Interviewer: The problem here is a strand surface crowded with acidic side chains, with a few greasy ones and an arginine set among them. A binder has to answer the negative charge and still find something oily to rest on. The target is the transcription elongation factor GreA from Teredinibacter turnerae, possibly one domain of it, and the binder is a 65-residue minibinder. The sequences are these.

Target: MTTRFDTWMTARWRRELEANLSSLPDTDAAELRTRLASATVVDNDDIMGGRVQFGSLVTVFSIDEEEEQSFQIVSSDESLSGRGLLDQRSPLAQALFGAREGEVVRVLLQNGSNCDYEVTHINVPV

Starting binder: SKLEKEKAKLRWKFNMRMRILRRLDASGDTSESVRELKQKILKKGKKENPEFVLEYNKSKAEASQ

In silico complex, binder last:
């Protein structure tokens, strides 16, 4: 069975979910506990900074739009919780994994055209 | 001022295009996808600044000395 939730989770998001457990209906709380028990938690110390990985703070330059964007790559649910968070399942995040600063990644859009991005900075979030 | 911010943005885009092109040249990648990417960047640069291609060629020649 395919996992409904991402296995990777930031330490920040884990603490947020744990803090809110008691406010959930019993069935939702049970599901969340199962997810928390099976999650691989990524702490700031686990982020190496040489290549884009889960939890990286990444700045990209869109070659097509000629604009800069910054975001942290996080789990799908955490990406909905605030600004500046990129869903690790998104096409952009998937294209970015493993990239070094200065590399250009190509993202295929639904309309069949490509968007190209240069990785300008890879940082560890605080 | 608004005018100074717009000039700075154009200069920044010019510099970003140039930097990316130089990195692509330095990579040694001669694939069709890289050639297409370079042409896209060159076209955008030329549209915004008629001297862009000349400056790129000058920079490229200096790098290969």
């Amino acid at each position: 069975m395919t996992t409904r939730f991402d296995t990777w989770m930031t330490a920040r998001w884990r603490r947020e979910l744990e803090a809110n457990l008691s406010s959930l209906p019993d069935t939702d709380a049970a599901e969340l506990r199962t997810r928390l028990a099976s999650a691989t938690v990524v702490d700031n110390d686990d982020i190496m900074g040489g290549r884009v990985q889960f939890g990286s703070l990444v700045t990209v330059f869109s070659i097509d739009e000629e604009e800069e964007q910054s975001f942290q790559i996080v789990s799908s649910d955490e990406s909905l919780s605030g600004r500046g968070l990129l869903d690790q399942r998104s096409p952009l995040a998937q294209a970015l994994f493993g990239a070094r600063e200065g590399e250009v990644v190509r993202v295929l859009l639904q309309n069949g055209s490509n968007c190209d991005y240069e990785v300008t900075h890879i940082n560890v979030p605080v | 001022s608004k005018l100074e911010k717009e000039k700075a943005k154009l200069r920044w885009k010019f510099n970003m295009r140039m930097r990316i092109l130089r990195r692509l040249d330095a990579s040694g990648d001669t694939s069709e996808s890289v050639r297409e990417l370079k042409q896209k960047i060159l076209k955008k640069g030329k549209k915004e600044n008629p001297e862009f291609v000349l400056e790129y060629n000058k920079s490229k020649a200096e790098a290969s000395q």

Where do they meet?

Designer: Through the binder's first two helices. On the target, F61, I63 and V104 are the greasy spots, D64, E66, E67, E68, D116 and E118 carry the negative charge, and R106 is the positive exception. Every structure and every verdict on binding here comes from computer prediction; nothing was measured.

Interviewer: Begin with K44R on helix 2. What does the lysine do beforehand?

Designer: K44 hydrogen-bonds to the backbone of target D64 and lies against D64 and E66. The mutation is expected to hurt, and severely, so K44 stays. Yet R44 keeps the D64 backbone bond, adds one to I63 and forms a salt bridge with E66. Those contacts look richer, so they don't explain the result.

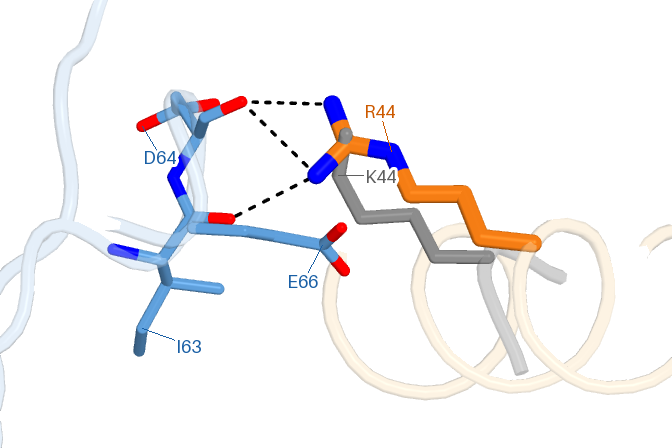
K44R, with the old side chain in gray, the new one in orange and target residues I63, D64 and E66 in blue. Here and below, any dashes link polar atoms that lie close in one sampled model; a bond that most other predictions lack is treated as absent in the text.

Interviewer: Next is R19G, on helix 1.

Designer: R19 makes a salt bridge with target E118. Replacing it is predicted to stabilize the complex, so G19 joins the baseline. Glycine has no side chain and touches nothing on the target. Binder R23 still pairs with E118, which may make R19 dispensable, but the contacts don't show where the gain comes from.

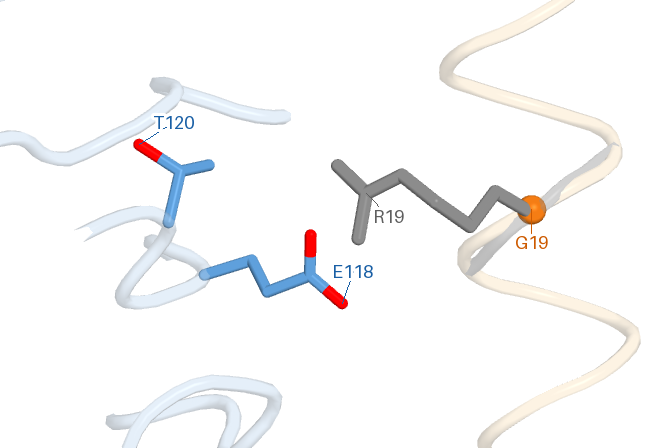
R19G, shown beside target residues E118 and T120.

Interviewer: Then two mutations at once, K13R + L37I.

Designer: K13, on helix 1, rests against target E66. L37, on helix 2, touches I63, V104 and D116. Together the changes are predicted to destabilize the complex by a wide margin, and the baseline stands. R13 keeps only a marginal contact with E66, and I37 holds V104 and D116 but loses I63. Weaker contact with I63 may matter, since binder I20 lets go of it too, but this step can't divide the blame.

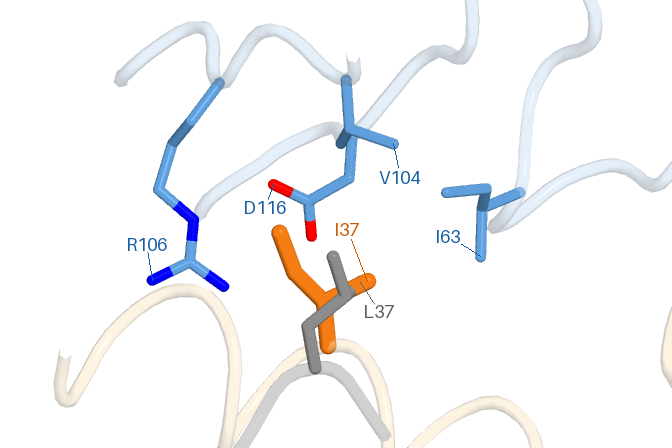
L37I, from the K13R + L37I pair, near target residues I63, V104, R106 and D116.

Interviewer: What about K13E, which reverses the charge at that helix 1 position?

Designer: K13 is still the residue leaning on E66. The mutation is expected to hurt a great deal, and it is dropped. The model no longer settles on a trustworthy placement for the binder. The likely reason is repulsion, with a negative side chain now facing an acidic strand.

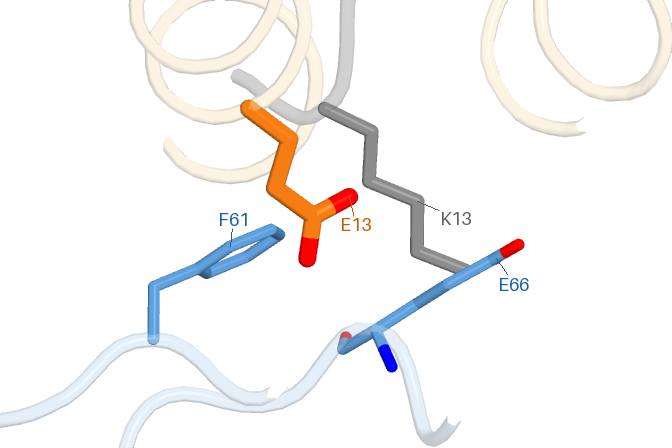
K13E, with target residues F61 and E66.

Interviewer: The next step pairs W12F with K13R.

Designer: W12 covers target F61 and E68, with K13 beside it on E66. The pair is predicted to destabilize the complex badly, so both original residues remain. Again there is no reliable pose to read. Phenylalanine is aromatic but smaller than tryptophan, so lost coverage is possible, though K13R could equally be at fault.

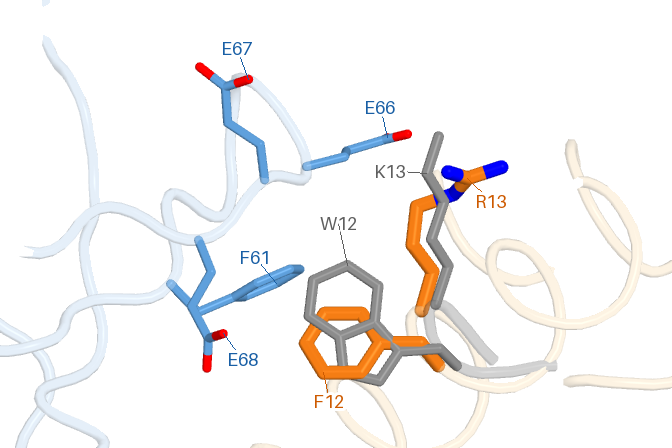
W12F + K13R, with target residues F61, E66, E67 and E68.

Interviewer: So try K13R by itself.

Designer: That isolates it, starting from the same K13 contact with E66. Alone, it is expected to hurt, again by a large margin, and K13 stays. R13 still rests against E66, and binder E36 even gains a salt bridge with target R106. The contacts give no reason for the drop, but K13R alone is enough to spoil this baseline.

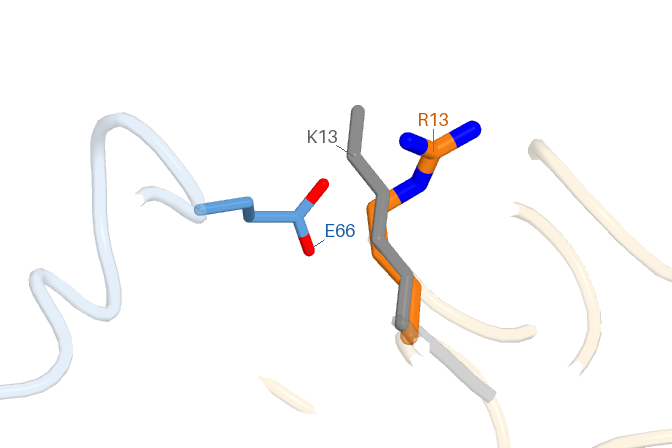
K13R alone, beside target residue E66.

Interviewer: Now M16Q + E36D, one mutation on each helix.

Designer: M16 sits on target F61, while E36 only grazes R106. The combination is expected to hurt, though less drastically than the others that failed, and the baseline is unchanged. Q16 still reaches F61, and D36 loses R106. A polar side chain probably suits F61 less well than greasy methionine, but the shorter D36 may share the blame.

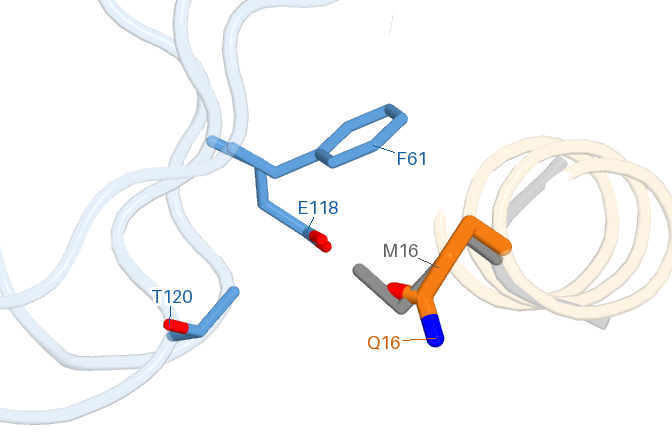
M16Q, from the M16Q + E36D pair, near target residues F61, E118 and T120.

Interviewer: And R17K + S59R?

Designer: R17, on helix 1, forms a salt bridge with target E66. S59, on helix 3, touches nothing on the target. The pair is predicted to stabilize the complex, so K17 and R59 enter the baseline. K17 keeps the salt bridge, as its positive charge allows, and R59 is as far from contact as S59 was. The contacts therefore leave the improvement unexplained.

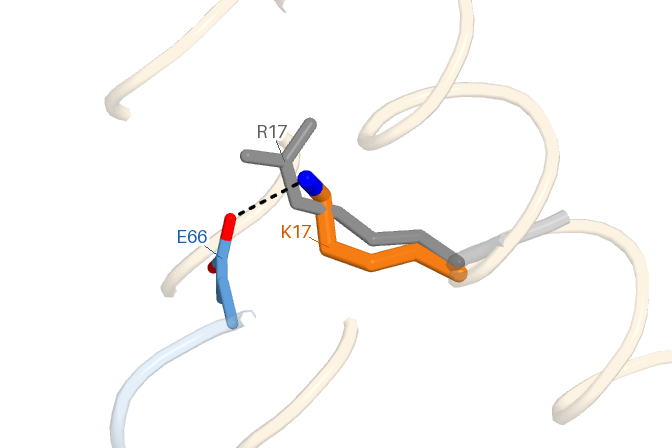
R17K, from the R17K + S59R pair, with target residue E66.

Interviewer: K13R + L37I comes up again, this time on the baseline with K17 and R59.

Designer: Here K13 rests on E66, and L37 on V104 and D116. This time the pair is predicted to stabilize the complex, and both mutations are carried forward. R13 now hydrogen-bonds to the backbone of E66 and forms a salt bridge with E67, while I37 touches V104, R106 and D116. The fuller contacts fit the gain, and the reversal shows that a mutation's value depends on its background.

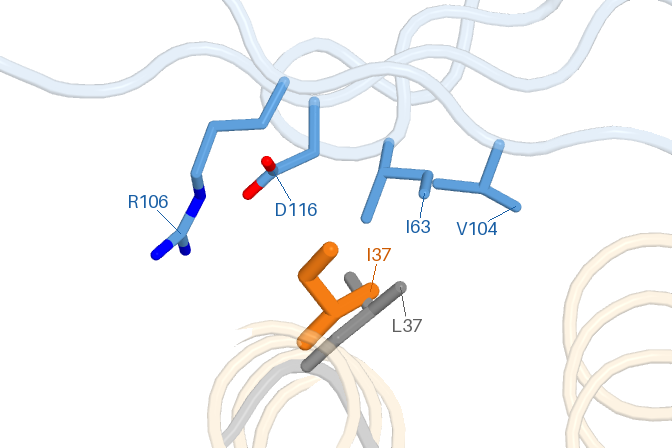
L37I, from the repeated K13R + L37I pair, near target residues I63, V104, R106 and D116.

Interviewer: Does E36 need its charge? The step is E36Q.

Designer: In this baseline E36 makes a salt bridge with target R106. Removing the charge is predicted to leave the complex about as stable as before, so E36 stays. Q36 hydrogen-bonds to R106 instead, which probably makes up for the lost charge pairing.

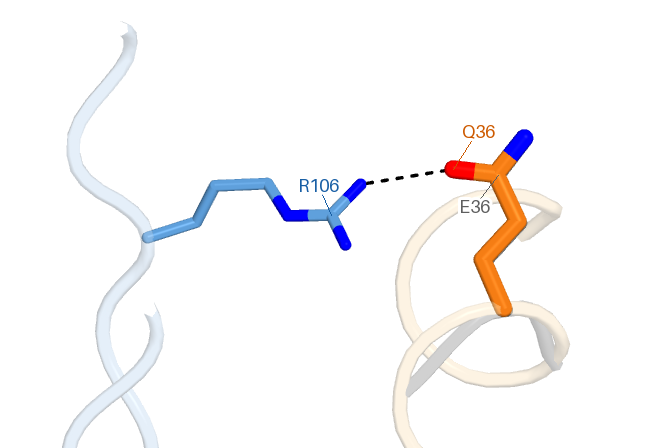
E36Q, facing target residue R106.

Interviewer: Then I20D + E36K.

Designer: I20, on helix 1, touches F61, I63 and E118, and E36 holds R106. The pair is predicted to destabilize the complex severely, and it is rejected. No dependable pose survives. Both changes set matching charges near each other, D20 by E118 and K36 by R106, which is a likely cause, though the two aren't separated.

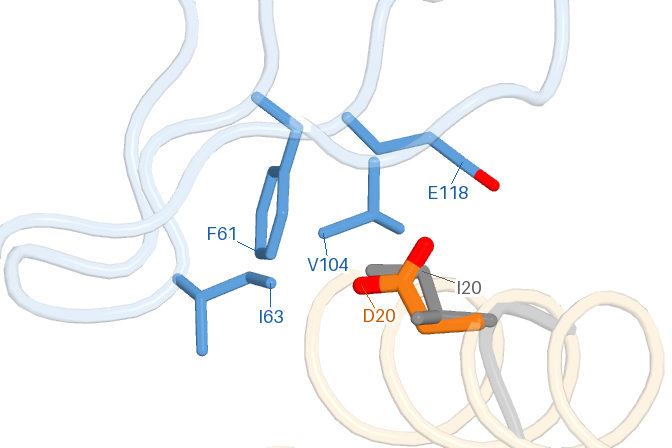
I20D, from the I20D + E36K pair, laid onto the earlier design's pose near target residues F61, I63, V104 and E118.

Interviewer: What if position 13 goes back, R13K?

Designer: R13 has its backbone hydrogen bond to E66 and its salt bridge with E67. Reverting it is expected to make little difference, so R13 stays. K13 merely rests against E66. The extra arginine contacts seem to add little, which hints that I37 matters more to the earlier gain, though I37 is never tested alone.

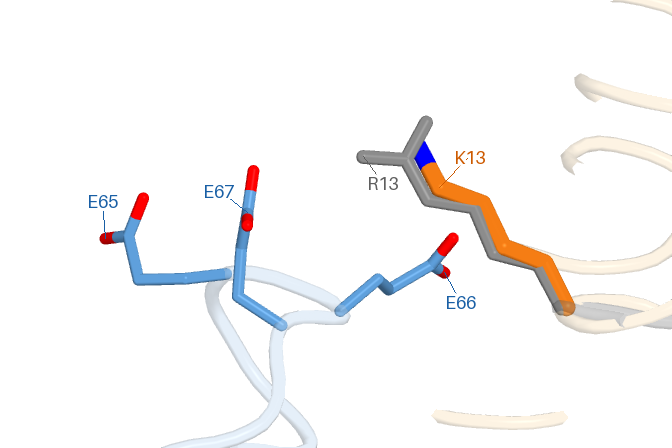
R13K, with target residues E65, E66 and E67.

Interviewer: Next, W12V + K40F.

Designer: W12 covers F61, E67 and E68. K40, on helix 2, forms salt bridges with D64 and D116, despite sitting near the positive R106. Losing both is expected to hurt very badly, and the baseline holds. The predicted pose can't be trusted. F40 has no charge to offer two aspartates, a plausible cause, but V12 also gives up the large aromatic ring.

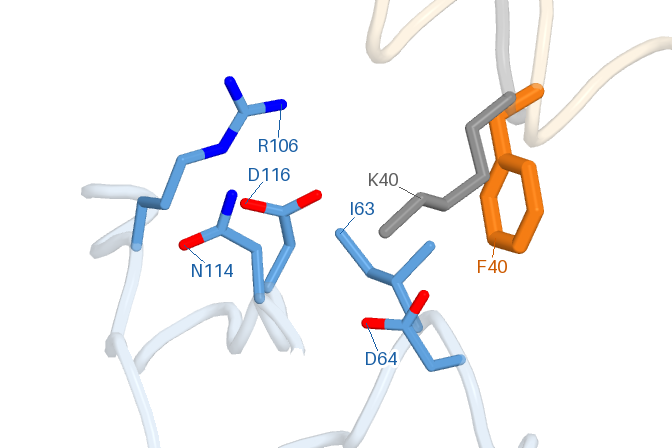
K40F, from the W12V + K40F pair, near target residues I63, D64, R106, N114 and D116.

Interviewer: W12H keeps a ring at position 12, but a smaller one.

Designer: It replaces the same tryptophan contacts with F61, E67 and E68. The predicted stability hardly moves, so W12 is kept. H12 hydrogen-bonds to E68 but gives up F61, and the salt bridges from K9 and R13 to E67 vanish. The new polar contact may offset those losses.

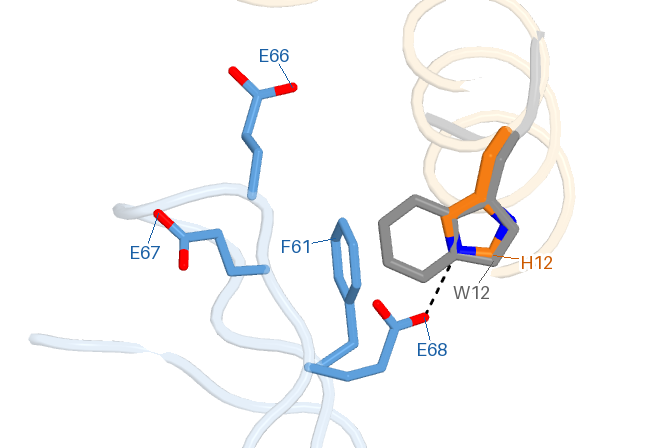
W12H, with target residues F61, E66, E67 and E68.

Interviewer: K9A, near the start of helix 1?

Designer: K9 makes a salt bridge with E67. Trimming it to alanine is predicted to be close to neutral, and K9 remains. A9 touches nothing, and R13 loses its own salt bridge with E67 as well. Pairing with E67 therefore appears to be worth little.

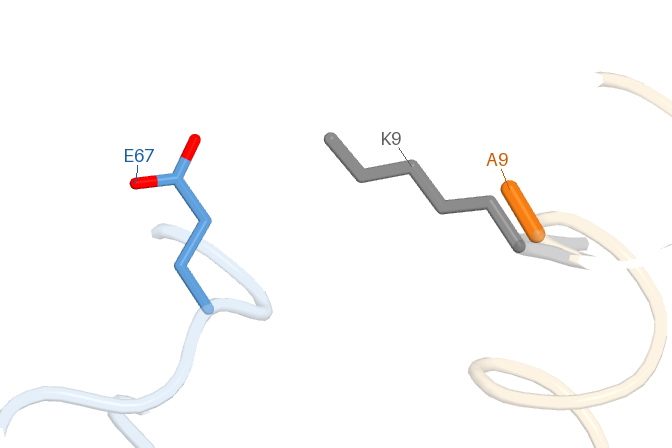
K9A, beside target residue E67.

Interviewer: And R13L + S33A?

Designer: R13 holds E66 and E67, while S33, on helix 2, has only a marginal contact with R106. The pair is expected to change almost nothing, so neither mutation is adopted. L13 lies against F61 and E66, and A33 grazes R106 as before. Greasy contact with F61 may compensate for the lost charge.

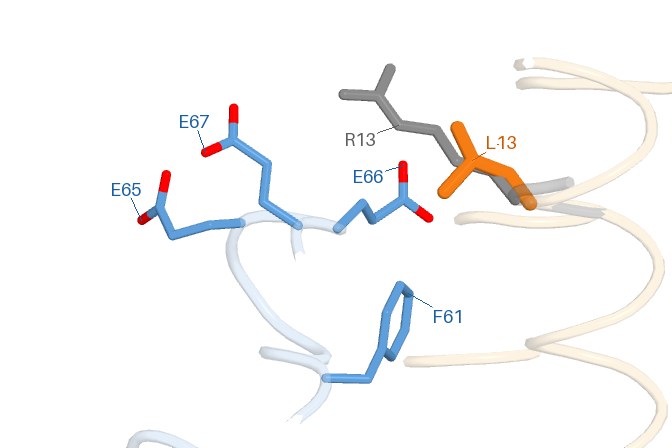
R13L, from the R13L + S33A pair, with target residues F61, E65, E66 and E67.

Interviewer: Where does that leave the design?

Designer: The best is the baseline from the second K13R + L37I step. It carries K13R, R17K, R19G, L37I and S59R, and is predicted to bind far better than the start, through a confidently modelled interface.

Final binder: SKLEKEKAKLRWRFNMKMGILRRLDASGDTSESVREIKQKILKKGKKENPEFVLEYNKRKAEASQ

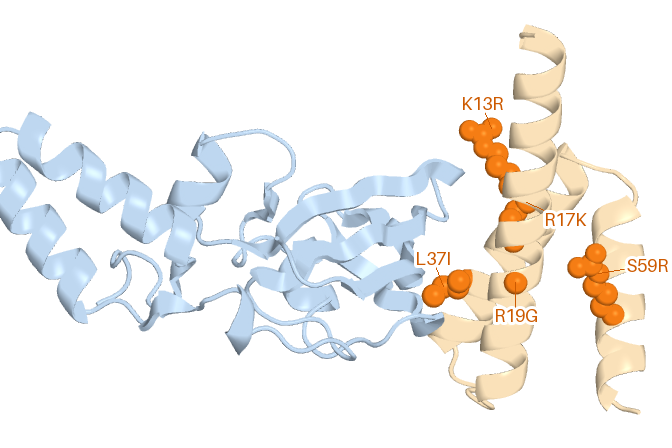
The whole final complex, target in pale blue and binder in pale orange, with the side chains that differ from the start as orange spheres.

Interviewer: So what does this target want from a binder?

Designer: The predictions favor a greasy core with positive charge around it. I20 rests on F61 and I63, M16 on F61, and I37 on V104; polar replacements at 16 and 20 fail, though always with a partner mutation. L24 and I41 add greasy contacts but are never tested.

Around that core, lysine suits positions 40 and 44, near D64. At 44 even arginine is predicted to do much worse, and at 40 the only alternative tried, phenylalanine, fails alongside W12V. Position 17 wants a positive charge for E66. Position 36 should answer R106 with glutamate or glutamine.

The E67 edge is more forgiving. K9 can become alanine, and in the final background position 13 accepts arginine, lysine or, alongside S33A, leucine. It doesn't accept glutamate in the one background where that is tried. At 12, tryptophan and histidine look equivalent, while phenylalanine and valine appear only in failing pairs.

Avoid negative charge facing the acidic strands, and don't assume that more contacts mean better binding: K44R adds a salt bridge and is predicted to fail, while R19G loses one and is predicted to help. Retest promising mutations when the background changes, as K13R + L37I shows.